Editing a nanobody against a glutaredoxin domain-containing protein

The target is a glutaredoxin domain-containing protein, or possibly one domain of it, and the site is a mostly helical patch with adjoining loops. All structures and outcomes here are computed predictions, untested by experiment.

Target: MTKPIKVKMFTKTVCPTCKIAKHQLSFLPVDVDIEEINIETSDEIFTATVIDTDFGGHKSKDFNAQDYLTDVLESMSTPTFEFESGRIVRGFEMGEIAEELGL

Starting nanobody: QVQLQESGGGLVQPGGSLTLSCAASGYILFYVASGWFRQAPGKENEGVAAILDVVGFITYADSVKGRFTISRDNAKDTVYLRMNSLKPEDTAIYYCASSVVTVEDDEPHPYWGQGTQVTVSS

Computed backbone of the complex, before any changes:
């Protein structure tokens, strides 16, 4: 039984590579469900556990899409892919994407 | 406008071979991707094989690996699917698709053919 593989794709408004990635990934023989998150326009709030620099340990913190990309996913690239498994692919790196998808 | 037309389908015995062709008409500046998809009766459309041009990646569904080969002749604007060792479960309508850039638009657009029937039966 095959379910679509879910992935968040972090993009910018002007991102030619992002457009190409969407077109190419739609041809793969694996169902991929891409949720596109434009870091410049998205209102989505991302919550992640971070290190509490004042007290040690961990705390929850909310991030906008831009800060989530840079501070949590540690990426300077668009597109960046966050797979449901937790794997992060920075840039349109088809070798890494194929490995995650079993291709 | 770009139009895709499949040919080469038909009835074949198990173990046999067919080659599908997908000819494009219209003016294509360059390809972004090409692929073959299939739909068996009562089932959802599934991807079979793909060429991803910009990244230079060719891939296949697990069920057809080693038996099917996708290729494209850009001079003829024709995509091929060479199918060997055919099985009854390969019976389906096969559709080609290409995502291409044309002179009318600087963004890639997907185009689909109308499908060709492949039947694998004794």
């Amino acid at each position: 039984m095959t379910k679509p593989i879910k992935v968040k794709m972090f993009t910018k408004t002007v991102c030619p590579t992002c457009k190409i990635a969407k077109h190419q990934l739609s041809f793969l023989p694996v169902d991929v469900d891409i949720e596109e998150i434009n870091i410049e326009t998205s209102d989505e709030i991302f919550t992640a556990t971070v290190i509490d620099t004042d007290f040690g340990g961990h705390k929850s913190k909310d991030f906008n899409a831009q800060d989530y990309l840079t501070d949590v996913l540690e990426s300077m690239s668009t597109p960046t892919f966050e797979f449901e498994s937790g794997r992060i692919v920075r840039g349109f790196e088809m070798g890494e994407i194929a490995e995650e998808l079993g291709l | 406008q770009v139009q895709l037309q499949e040919s080469g389908g038909g009835l074949v015995q198990p173990g046999g071979s067919l080659t599908l062709s997908c000819a494009a008409s219209g003016y294509i500046l360059f390809y972004v991707a090409s692929g073959w998809f299939r739909q068996a009766p009562g089932k959802e459309n599934e991807g079979v094989a793909a060429i991803l041009d910009v990244v230079g990646f060719i891939t296949y569904a697990d069920s057809v690996k080693g038996r099917f080969t996708i290729s494209r002749d850009n001079a003829k604007d024709t995509v091929y699917l060479r199918m060997n060792s055919l099985k009854p479960e390969d019976t389906a309508i096969y559709y080609c698709a290409s995502s291409v850039v044309t002179v009318e638009d600087d963004e890639p657009h997907p185009y689909w053919g109308q499908g060709t029937q492949v039947t694998v039966s004794s």

Numbering is sequential along each chain, with no antibody scheme. The target's helices contribute K19, I20, H23, Q24, S26, F27, M94 and A98, and its loops L28, P29, G102 and L103. All edits are in the nanobody, and each mutant is made from the running best, initially the starting design.

The first mutant is G35Y+V54S. G35 in CDR1 grazes target F27, and V54 in CDR2 rests against target I20. Set against the running best, its predicted binding is far inferior. No reliable pose emerges. Tyrosine may crowd F27, but the serine could also contribute.

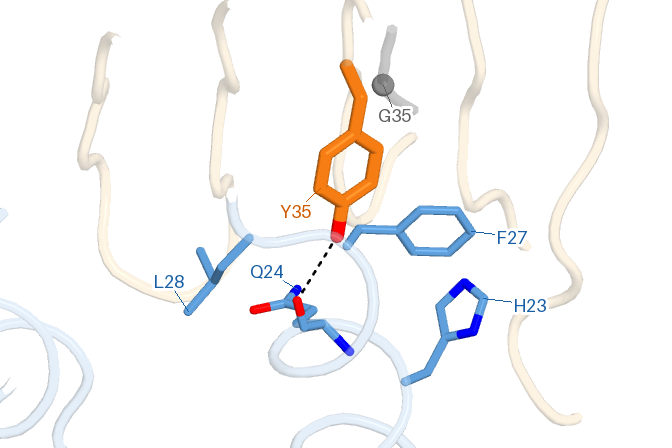
G35Y with target H23, Q24, F27 and L28, the old side chain in gray, the new in orange and the target's residues in blue. Throughout, dashed lines are the polar contacts of just the one model drawn; the text goes by what most predictions agree on, which may be fewer bonds.

In G35S+S98D, both old residues, G35 and CDR3's S98, only brush target F27. The modelled interaction is weakened. S35 now presses against the ring, as does the binder's P110, while D98 stays marginal. The binder's F37 and A50 lose F27, and its E107 stops lying against target K19. Serine may displace the ring, though the edits aren't separated.

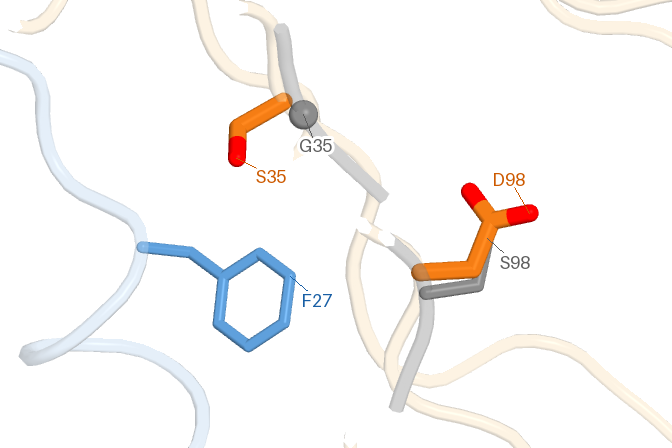
G35S+S98D with target F27.

V32Y+A97G changes a CDR1 valine that touches target Q24 and hydrogen-bonds to it through the backbone, and a CDR3 alanine that contacts target F27. The model suggests lower affinity. Y32 keeps the bond and reaches target I20, but G97 scarcely meets F27. The binder's V54 and V55 gain Q24, and its W112 gains F27. Losing the alanine's methyl may outweigh those gains, though tyrosine could share the blame.

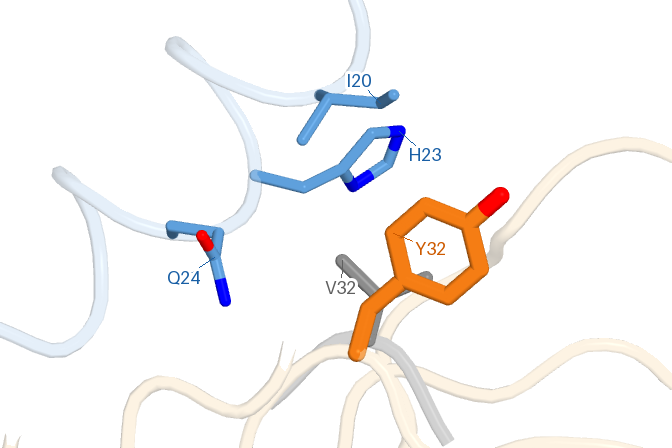
V32Y with target I20, H23 and Q24.

G35W+V54M again replaces the glycine beside target F27 and the valine on target I20. Predicted affinity decreases sharply, and the complex cannot be placed with confidence. As with tyrosine, a bulky ring at 35 is a plausible cause, but V54 changed both times.

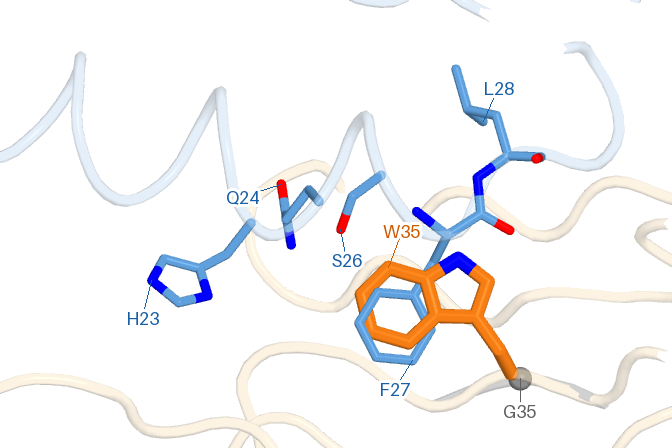
G35W, laid onto the earlier design's pose, with target H23, Q24, S26, F27 and L28.

V32L lengthens the valine that sits against target Q24. Its computed binding is indistinguishable from the running best's, so valine stays. L32 no longer leans on Q24, though the binder's V54 now does. The backbone hydrogen bond survives, as it did with tyrosine, and may matter more than the side chain.

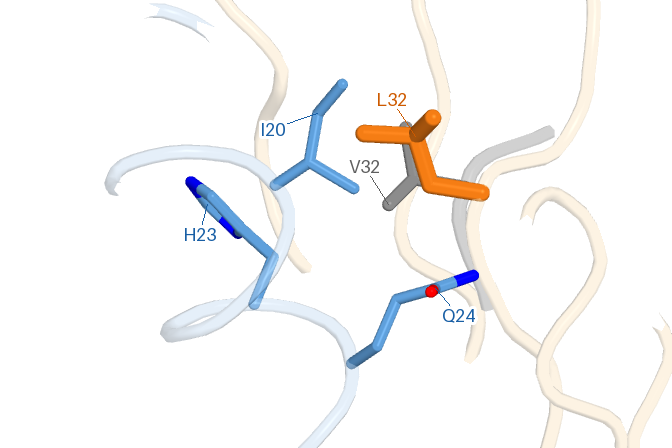
V32L with target I20, H23 and Q24.

S98L swaps the serine at the fringe of target F27 for a hydrophobic residue. The predicted interaction is preserved, and the edit is not kept. Leucine hardly reaches the ring either, so it probably buries little extra surface. The binder's E107 loses its close fit against target K19 without evident cost.

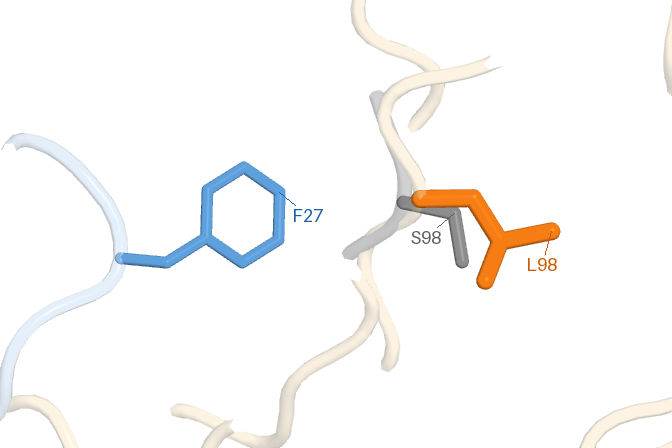
S98L with target F27.

E107D shortens a CDR3 glutamate that lies along target K19 and forms a salt bridge with it. The model leaves affinity where it was, and glutamate stays. Aspartate keeps both interactions, presumably because the flexible lysine can meet either acid.

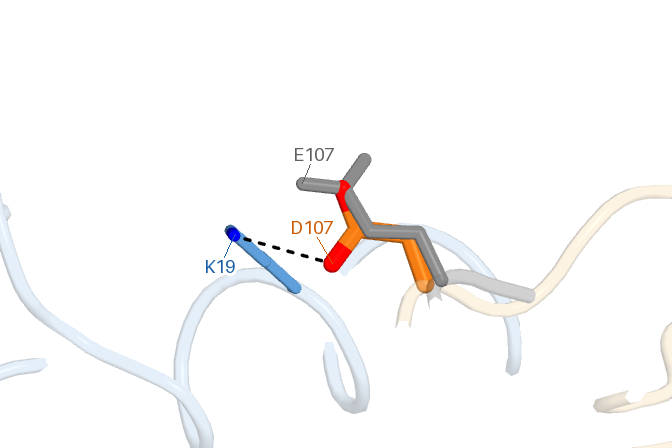
E107D with target K19.

G35D changes only the glycine skimming target F27. Predicted affinity decreases. D35 contacts the ring and the binder's V54 gains target Q24, but its F37, A50 and E107 lose the same contacts as in the serine mutant. With every replacement at 35 faring worse, glycine seems to leave room that F27 needs. Burying a charge there would add to the cost.

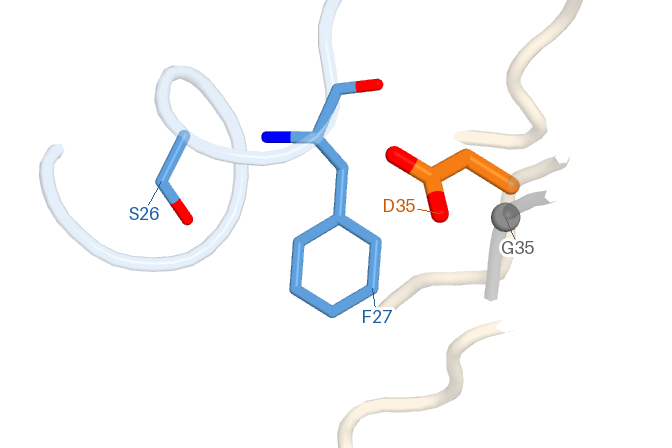
G35D with target S26 and F27.

A33Y+L52T alters A33 in CDR1, which touches target Q24 and F27, and L52 in CDR2, which touches target Q24, L28 and M94. Predicted binding is far inferior to the running best's, with no trustworthy pose. Tyrosine may overfill a tight spot, threonine may give up hydrophobic coverage, or both.

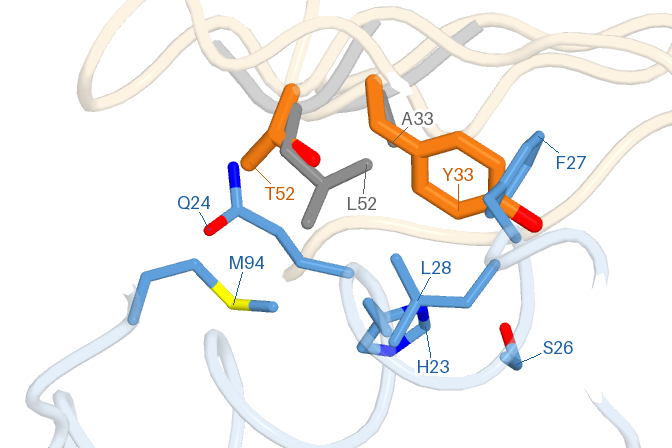
A33Y+L52T, laid onto the earlier design's pose, with target H23, Q24, S26, F27, L28 and M94.

A97D puts an acid in place of the alanine against target F27. The computed interaction is weakened. D97 still touches the ring, but the binder's framework residue F37 no longer does. Together with the glycine mutant, this suggests that a small nonpolar side chain fits best.

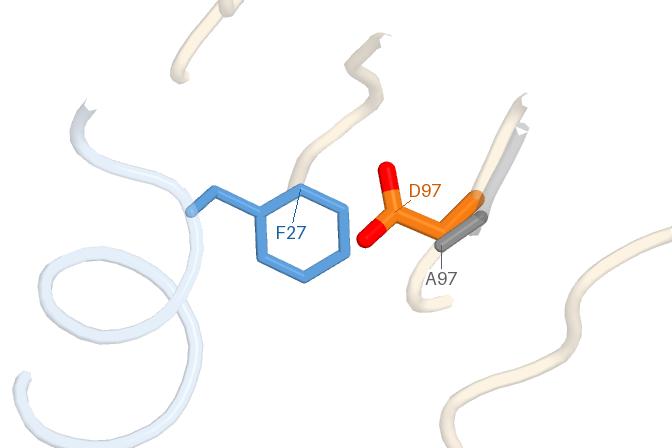
A97D with target F27.

L29R+F30E replaces two hydrophobic CDR1 residues, neither in steady contact with the target. The model suggests higher affinity, and this becomes the running best. The new charged residues make no lasting contact either, so contacts don't explain the gain, and neither edit can be credited alone.

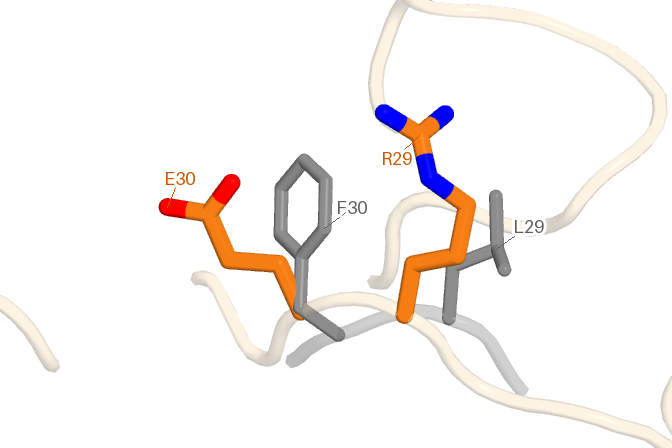
L29R+F30E, with no target residue close enough to be drawn.

P108N, on this new background, removes a CDR3 proline that rests on target H23 and hydrogen-bonds to it through the backbone. Predicted affinity decreases. N108 still touches H23, but the bond is gone, as is the one from the binder's S99 to H23, and its V32 slips off target I20. Proline's rigidity probably holds the loop in position.

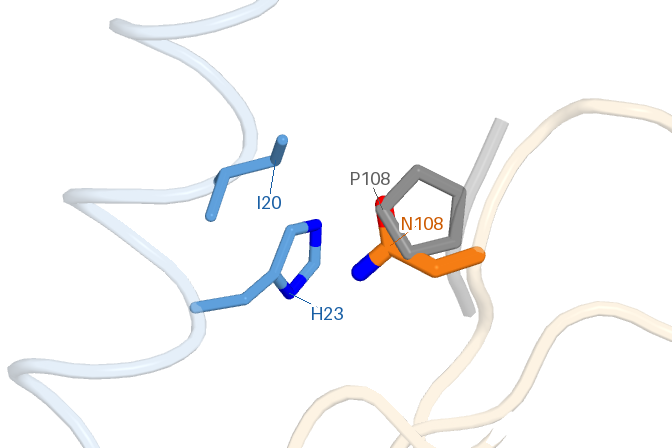
P108N with target I20 and H23.

D53S+F57L is in CDR2, where D53 makes a backbone hydrogen bond to target Q24 and F57 covers target M94 and A98. Modelled binding is indistinguishable from the running best's, and neither edit is kept. S53 only grazes Q24, L57 retains just M94, and the binder's V55 loses M94. Its T59 picks up target L103, which may compensate.

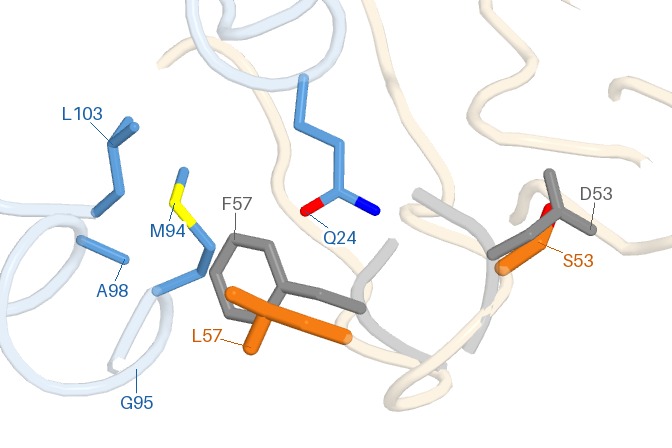
D53S+F57L with target Q24, M94, G95, A98 and L103.

E107L removes the charge from the salt-bridge partner of target K19. The predicted interaction is weakened. Leucine still lies against the lysine but cannot pair with it, and the binder's V32 loses target I20. Since aspartate was tolerated, charge seems to count for more than length.

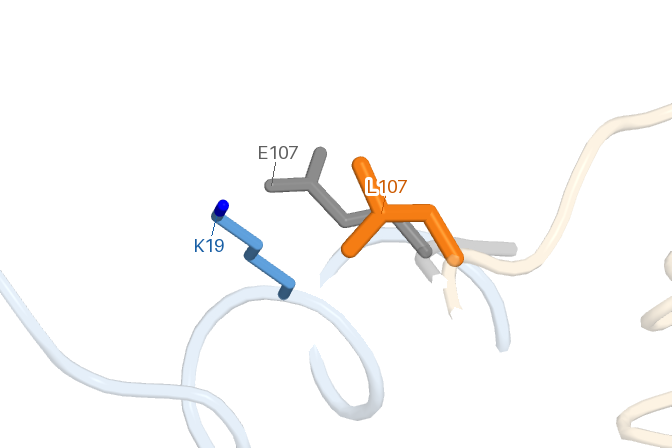
E107L with target K19.

P110K replaces a CDR3 proline that makes only glancing contact with target H23. The model puts affinity higher than before, and the edit joins the running best. K110 hydrogen-bonds to target S26 and lies against F27. Lysine likely suits this spot because its hydrocarbon stem can cover the ring while its tip reaches a polar partner.

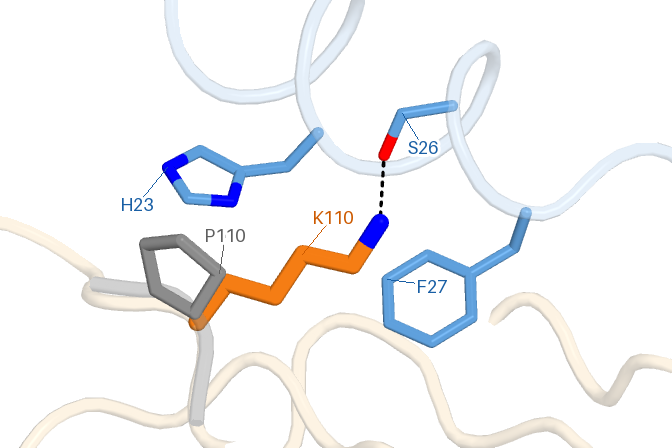
P110K with target H23, S26 and F27.

T59I changes the CDR2 threonine touching target P29. Predicted affinity holds, so threonine stays. I59 keeps P29 and adds target L103, and the binder's F57 gains target G95, but extra contact at this edge apparently buys little.

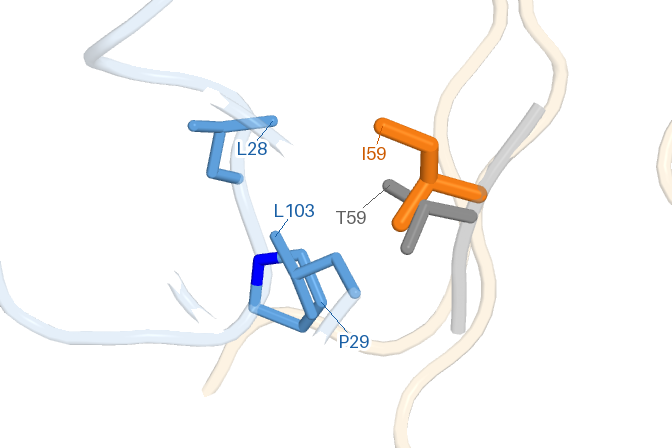
T59I with target L28, P29 and L103.

The best design overall is L29R+F30E+P110K. It is predicted to bind far better than the start, with moderate confidence in the modelled interface.

Final nanobody: QVQLQESGGGLVQPGGSLTLSCAASGYIREYVASGWFRQAPGKENEGVAAILDVVGFITYADSVKGRFTISRDNAKDTVYLRMNSLKPEDTAIYYCASSVVTVEDDEPHKYWGQGTQVTVSS

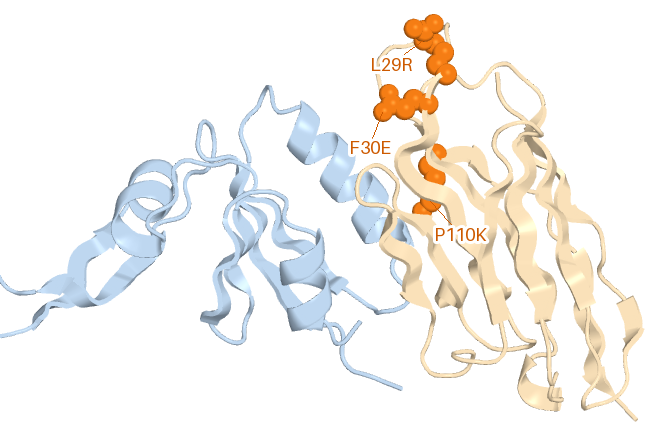
The whole final complex, with the target pale blue, the binder pale orange and side chains that differ from the start as orange spheres.

The predictions favor a snug, largely nonpolar pocket for target F27, lined by the binder's A33, F37, A50 and A97, with G35 leaving space. Beside it, they favor lysine at 110 to reach target S26, proline at 108 alongside S99 to hydrogen-bond with target H23, and an acid of either length at 107 for target K19. Target Q24 takes backbone hydrogen bonds from the binder's V32 and D53, while hydrophobic L52 and F57 cover target M94. Away from the contacts, the charged R29 and E30 are favored as a pair.

Binder positions 32, 53, 57, 59 and 98 tolerate some substitutions without predicted gain. The computed results argue against adding a side chain at 35, putting an acid at 97, swapping out the proline at 108, removing the charge at 107, or combining a bulky 33 with a small polar 52.